# Designing a minibinder for a PC4/YdbC family protein

The target is a PC4/YdbC family single-stranded DNA-binding protein from Microvirga sp. HBU67558, or possibly one domain of it. Its site combines exposed strands with a neighbouring helical face.

Target sequence: MQRETPETIIATIPKNGSEEIRVRLNEYRRDYYVDLRVFAAFKSDDPERQPTKKGVSVHIGKLDELMDALVQARAEAERQGLLKHSEEQDWRALA

Starting binder, 85 residues: GKTLEFIFPPDGRYYVIVEPLTEDEDIARKILAGFAYAILAYLFSDDDEDENMTADELREFIEEEYKKYVNKIDKIYDLSIEEIN

Structure prediction before any mutation:
Amino acid sequence: MQRETPETIIATIPKNGSEEIRVRLNEYRRDYYVDLRVFAAFKSDDPERQPTKKGVSVHIGKLDELMDALVQARAEAERQGLLKHSEEQDWRALA
Amino acid sequence: GKTLEFIFPPDGRYYVIVEPLTEDEDIARKILAGFAYAILAYLFSDDDEDENMTADELREFIEEEYKKYVNKIDKIYDLSIEEIN
């Protein structure tokens, strides 16, 4: 019944072996939202991950505030050791 | 206009507004960053115990994650949670 307008996947962020976080641009009732949401694969051989309830949608008019807050949140998360260099960390850490 | 506004899980029925209650722009940005940190912690969490939070449980979850980012809670913000439907 409820047909959301087309979504645009902006980025995919690894989370764990079966889950990823997708950054999407969704349109709803003539407004745009940036959606940050966990997608999970239920079948081990199915490449199609499905959206889960674990996510948030931020109105596009608040994007600048969100970006600034995320930059600061990332810096603090790194200071507390929460992110563990989610990119190329394991070979770096051996050095 | 310095607020963050979310549609928040677990069931996507809550509209959440965070408004800093300070005129100090550096402190206001830190407050908003703390709540953005709470979103990141939620998204990267591996548990799914938060599937059916009430509004009171959601408030407690958000504020607990915020406290981890901001070492001290002074309640110089307004956290409004409204059920959308």

The binder's first strand pairs with the target's strand at Ser57, while its helices lie across the rest of the site. Every structure and outcome here is computed, not measured. Mutations are always in the binder, and each design is made from the running best and compared with it.

## The helices and the paired strand

Q: What happens with tyrosine in place of Arg29 and histidine in place of Tyr69?

A: Predicted affinity stays about level, and the starting design remains the running best. In the first helix, Tyr29 trades a salt bridge with target Asp68 for a hydrogen bond and packing against Asp68 and Gln72. In the second, His69 loses tyrosine's contacts with target Gln72, Ala73 and Glu76. Gain and loss may cancel.

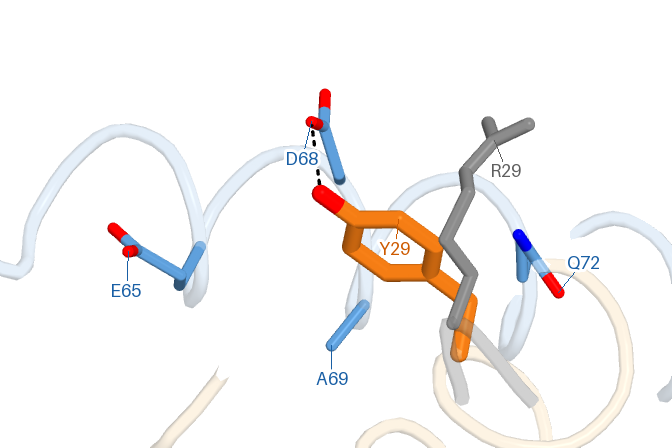
Tyrosine in place of Arg29 near target Asp68 and Gln72, with the old side chain gray, the new one orange and target residues blue. Only one of the repeated predictions is pictured each time, with dashes for its possible hydrogen bonds; a bond that most other predictions lack is treated as absent in the text.

Q: How about aspartate in place of Gly1, tyrosine in place of both Leu4 and Phe8, and arginine in place of Glu5?

A: Predicted affinity falls sharply, and no reliable binding arrangement emerges. Leu4 originally rests against target Glu65 and Leu66, Phe8 against Val56, and Glu5 pairs with Lys62. Arginine could repel that lysine, though the effect cannot be separated from the other mutations.

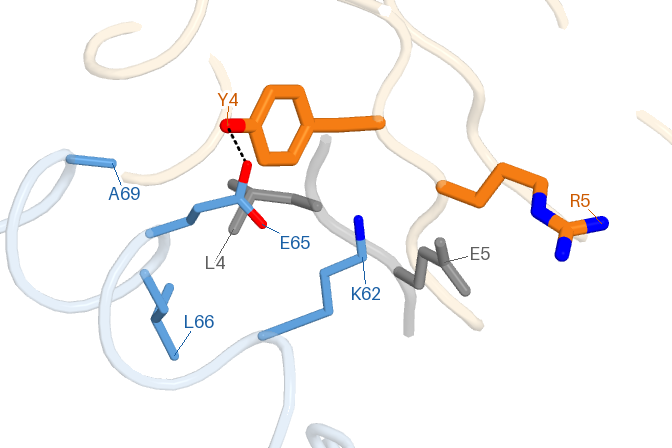
Tyrosine in place of Leu4 and arginine in place of Glu5, near target Lys62, Glu65 and Leu66.

Q: What does leucine in place of Asp50 do?

A: It leaves predicted affinity essentially unchanged and is not kept. Neither side chain holds a steady target contact from this loop, which may explain the tolerance.

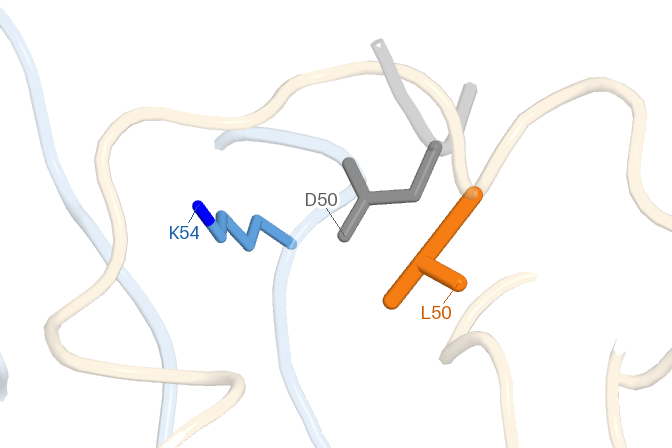
Leucine in place of Asp50, with target Lys54.

Q: And glutamate in place of Tyr42?

A: Predicted affinity falls, leaving the binder's placement uncertain. Tyr42, in the first helix, lies against target Lys54 and shares a backbone hydrogen bond with it. Glutamate offers a complementary charge, but the ring's broad surface apparently matters more.

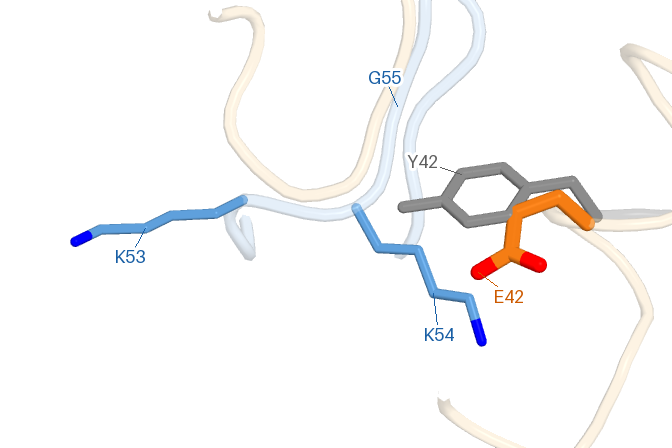
Glutamate in place of Tyr42, near target Lys53, Lys54 and Gly55.

Q: What follows from tyrosine in place of Arg29 with phenylalanine in place of Leu40?

A: Predicted affinity barely moves, so the running best stands. Tyr29 again meets target Asp68 and Gln72, and Phe40 covers target Leu70 as leucine does. This patch seems to accept either hydrophobic side chain.

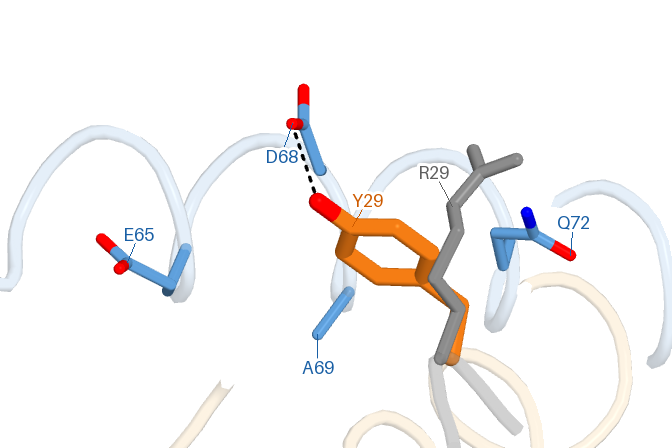
Tyrosine in place of Arg29, near target Glu65, Asp68, Ala69 and Gln72.

Q: What about phenylalanine in place of Leu4 and glutamate in place of Phe6?

A: Predicted affinity falls, with no dependable model of the complex. Phe6 originally contacts target Val58, so a charge here is plausibly costly. The bulkier residue 4 might also crowd target Leu66.

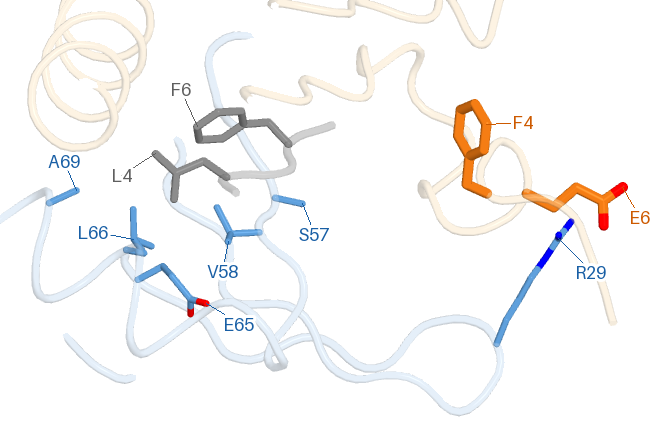
Phenylalanine in place of Leu4 and glutamate in place of Phe6, overlaid on the earlier complex near target Val58 and Leu66.

Q: How does leucine in place of Tyr69 fare?

A: Predicted affinity rises sharply, and this becomes the running best. Leucine gives up tyrosine's hydrogen bond to the backbone of target Gln72, keeps the packing on Ala73 and Glu76, and reaches Ala77. It also forms a backbone hydrogen bond with target Gln80. A branched nonpolar side chain probably fits the shallow surface over these alanines better than a ring. Elsewhere, the salt bridge to target Asp68 passes from binder Arg29 to Lys2.

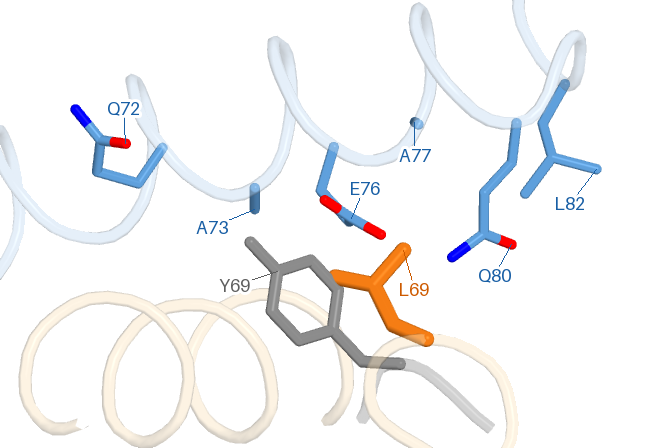
Leucine in place of Tyr69, near target Ala73, Glu76, Ala77 and Gln80.

Q: With Leu69 carried forward, what about arginine in place of Lys2 and isoleucine in place of Phe8?

A: Predicted affinity falls. Despite its positive charge, Arg2 loses lysine's salt bridge to target Asp68 and its packing on Glu65. Ile8 still touches target Val56, but has less surface to offer. Either mutation could be responsible.

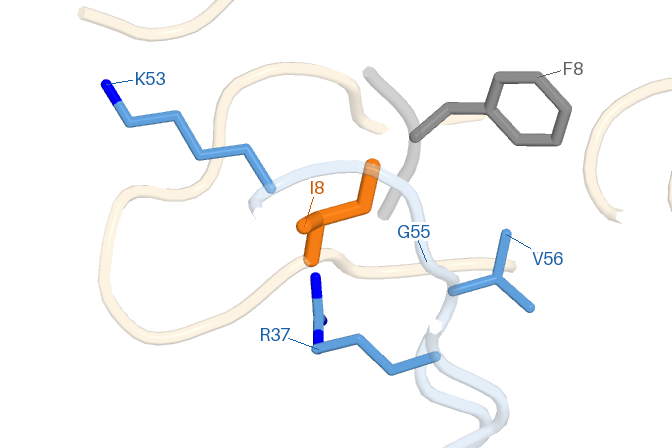
Isoleucine in place of Phe8 near target Val56, with the earlier binder overlaid on the new complex.

Q: What comes of isoleucine in place of Leu32 and asparagine in place of Ala33?

A: Predicted affinity falls a long way, and the binder finds no convincing position. Leu32 only grazes target Ala69, whereas Ala33 sits against target Gln72 and Ala73. A larger polar residue may not fit between the helices, though Ile32 could contribute too.

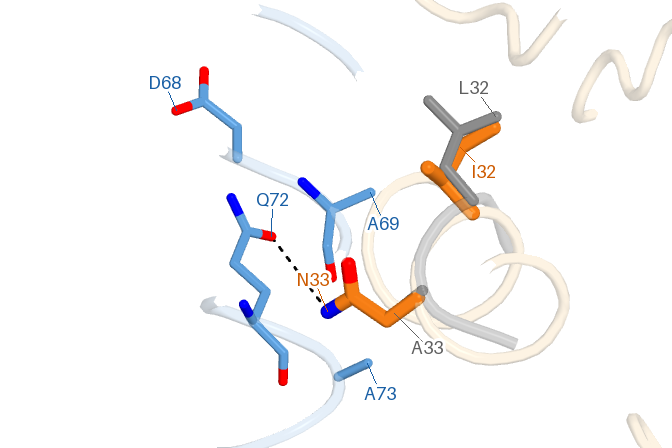
Isoleucine in place of Leu32 and asparagine in place of Ala33, near target Ala69, Gln72 and Ala73.

Q: And asparagine in place of Thr3 with glutamate in place of Tyr37?

A: The fall in predicted affinity is large. Asn3 loses threonine's hydrogen bond to target Lys62, while residue 37 only brushes target Ala73 before and after. Binder Leu4, Ala36 and Leu69 all lose some packing on the target helix, suggesting a broadly loosened fit.

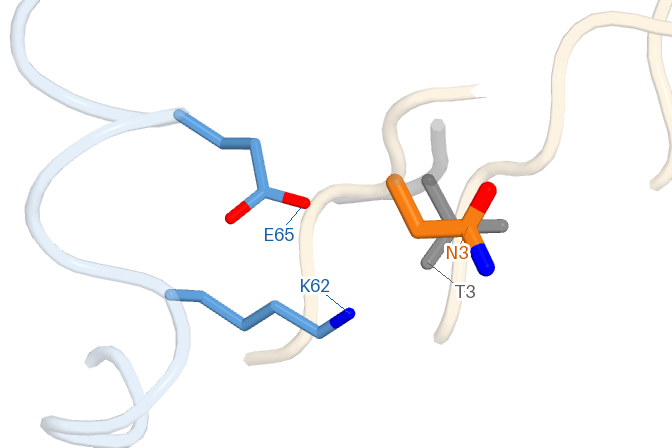
Asparagine in place of Thr3, near target Lys62 and Glu65.

Q: What does serine in place of Thr3 do?

A: Predicted affinity falls. The hydrogen bond to target Lys62 survives, but binder Glu5 loses its salt bridge to that lysine, and Leu4 leaves target Ala69. Threonine's branching may help hold the start of the strand in shape.

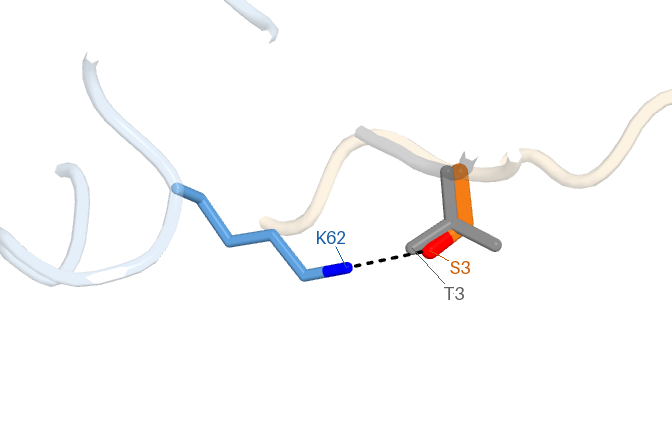
Serine in place of Thr3, with target Lys62.

## Around the target's lysine loop

Q: What happens with glutamate in place of Pro9 and aspartate in place of Glu51?

A: Predicted affinity rises, and both mutations enter the running best. Pro9, at the strand's end, only skims target Lys53 and Gly55, whereas Glu9 forms a salt bridge with target Arg37. Residue 51 stays at the fringe of the lysine loop. The new charge pair is the likelier cause, although it is not tested alone.

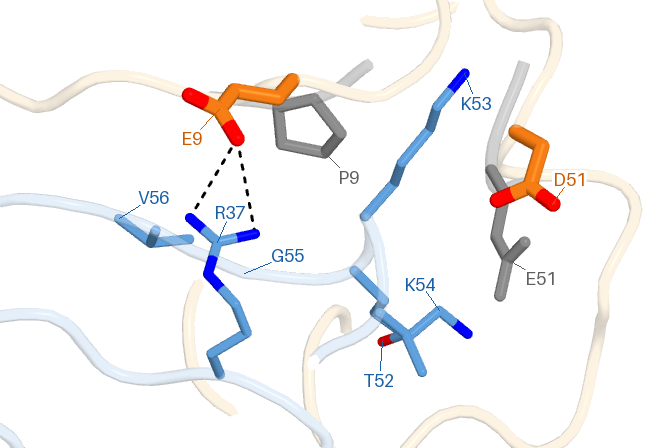
Glutamate in place of Pro9 and aspartate in place of Glu51, near target Arg37, Lys53 and Lys54.

Q: What about serine in place of Pro10, isoleucine in place of Val18, and leucine in place of both Lys30 and Asp50?

A: Predicted affinity rises, making this the running best. Leu30 settles against target Glu76, which lysine hardly reaches. Ser10 remains marginal, Ile18 has no steady target contact, and Leu50 gives up a salt bridge that Asp50 has by now formed with target Lys54. Binder Glu9 gains packing on target Lys53 and a backbone hydrogen bond to Gly55, extending the strand pairing, while Lys2 and Leu4 lose some packing. No single mutation can take the credit.

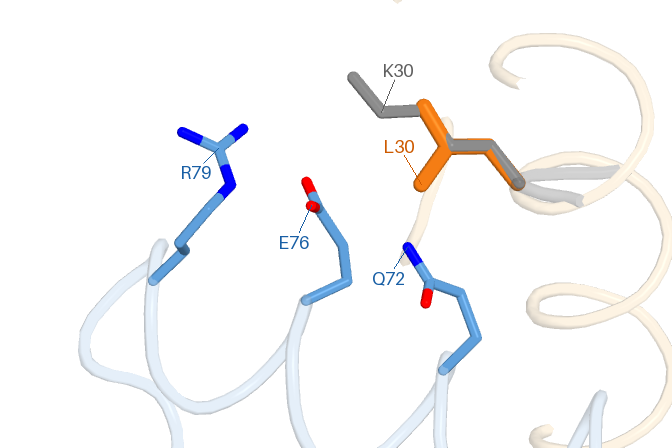
Leucine in place of Lys30, near target Gln72, Glu76 and Arg79.

Q: What follows from glutamine in place of Glu9, lysine in place of both Arg29 and Leu30, and tyrosine in place of Leu69?

A: Predicted affinity falls steeply. Gln9 keeps the strand pairing but exchanges the salt bridge to target Arg37 for a hydrogen bond. Lys29 touches target Gln72 without arginine's hydrogen bond, Lys30 scarcely meets Glu76, and Tyr69 only grazes Gln80. Given the earlier result at position 69, losing leucine there probably accounts for part of the fall.

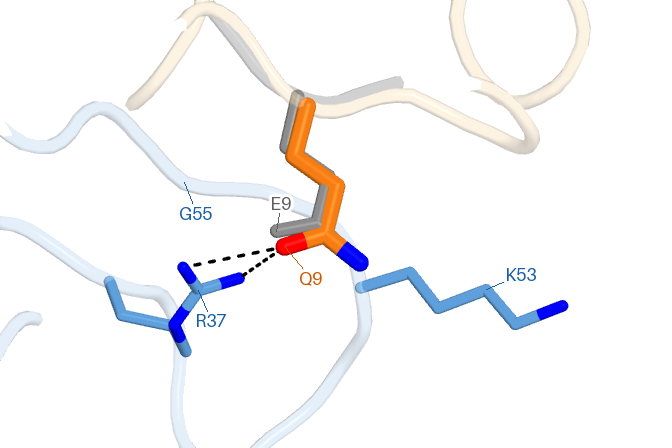
Glutamine in place of Glu9, near target Arg37, Lys53 and Gly55.

Q: How about phenylalanine in place of Glu9, tyrosine in place of Leu43, leucine in place of Phe44 and alanine in place of Leu69?

A: Predicted affinity falls heavily, and the modelled placement is unreliable. In the running best, Leu43 covers target Leu36 and Gly55, and Phe44 covers Ile13 and Ile21. Both are reshaped just as Glu9's charge and Leu69's bulk disappear, so the cost cannot be apportioned.

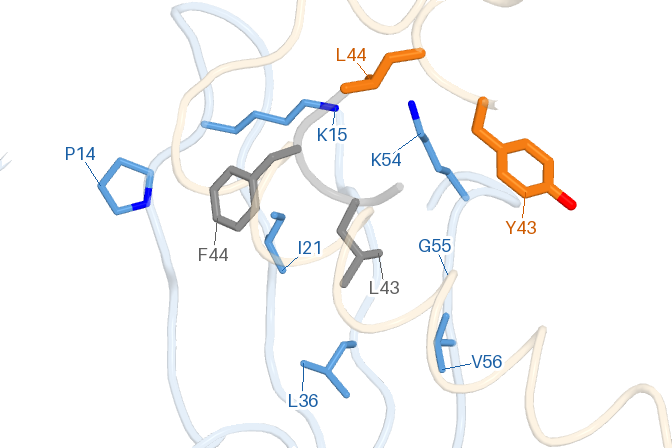
Tyrosine in place of Leu43 and leucine in place of Phe44, overlaid on the earlier complex near target Lys15, Ile21 and Leu36.

Q: What do methionine in place of Tyr42 and lysine in place of Ser45 do?

A: There is a large fall in predicted affinity, and the binder shifts. Met42 loses tyrosine's hold on target Lys54. Lys45 keeps the backbone hydrogen bond to target Lys15 but loses the one to Lys54. Removing the ring and adding positive charge among lysines may both hurt.

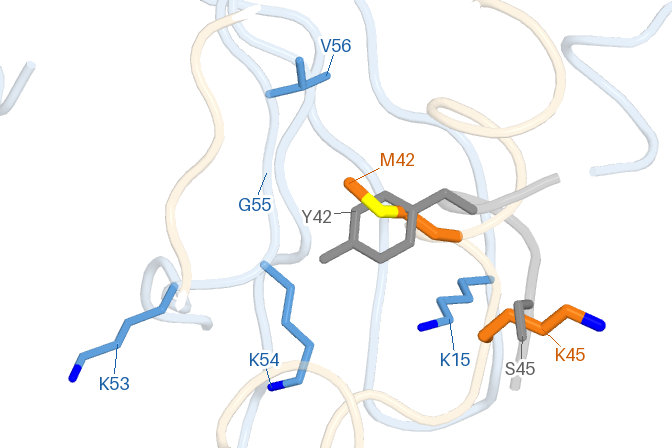
Methionine in place of Tyr42 and lysine in place of Ser45, near target Lys15, Lys53 and Lys54.

## Along the binder's first strand

Q: What about histidine in place of Thr3 and proline in place of Phe8?

A: Predicted affinity falls far, with no trustworthy bound structure. Thr3 by now only brushes target Glu65, but Phe8 still lies on Val56. Proline removes that ring and may distort the strand, though histidine's share is unknown.

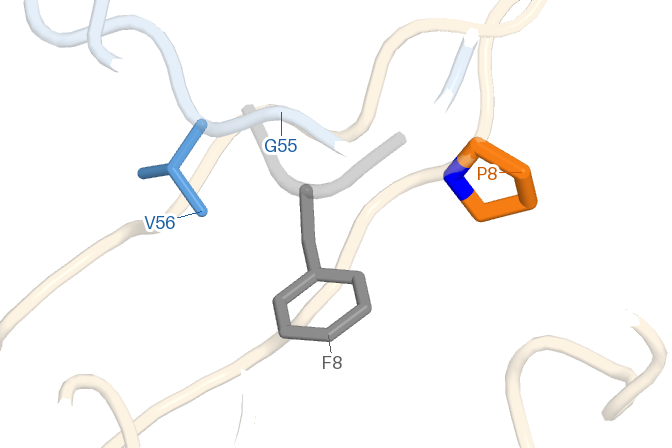
Proline in place of Phe8, overlaid on the earlier complex near target Gly55 and Val56.

Q: And tryptophan in place of Ser10?

A: Predicted affinity falls sharply, and the binding arrangement becomes uncertain. Serine's faint contact with target Lys53 does not explain this. The large ring may crowd the loop just beyond the paired strand.

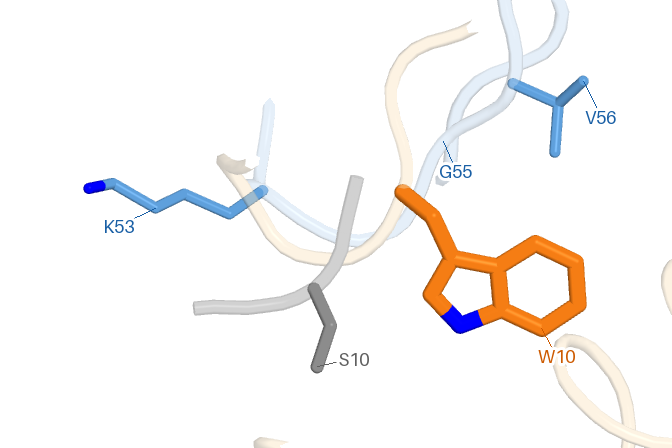
Tryptophan in place of Ser10, overlaid on the earlier complex near target Lys53, Gly55 and Val56.

## The whole interface

The best design overall carries Glu9, Ser10, Ile18, Leu30, Leu50, Asp51 and Leu69. Its predicted affinity is far above the start's, and its interface is modelled with confidence.

Final sequence: GKTLEFIFESDGRYYVIIEPLTEDEDIARLILAGFAYAILAYLFSDDDELDNMTADELREFIEEEYKKLVNKIDKIYDLSIEEIN

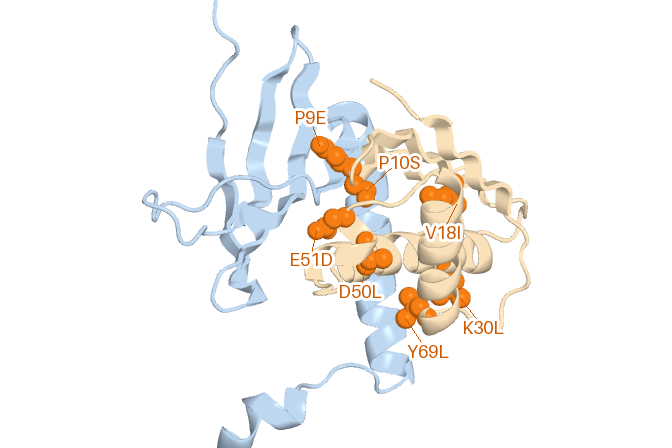
The final complex, with the target pale blue, the binder pale orange and side chains that differ from the start as orange spheres.

Against the target helix, the predictions favor leucine at binder position 69, the clearest single gain, covering target Ala73, Glu76 and Ala77. The best design supports it with Leu30 on target Glu76 and small alanines at 33 and 36, where the helices meet.

They also favor a binder strand paired with target Ser57 and Gly55, with aromatic Phe6 and Phe8 on Val56. Charges are matched along its edge: binder Lys2 to target Asp68, Glu5 to Lys62 and Glu9 to Arg37. Binder Tyr42 and Ser45 hold target Lys54, while Ile39, Leu40, Leu43 and Phe44 cover the hydrophobic strands and adjoining helix.

The predictions argue against bulk at position 10, glutamate at 42 and serine at 3. Less certainly, because the mutations come in combination, they disfavor charge at 6, proline at 8, asparagine at 33, and positive residues at 5 or 45 facing the target's lysines.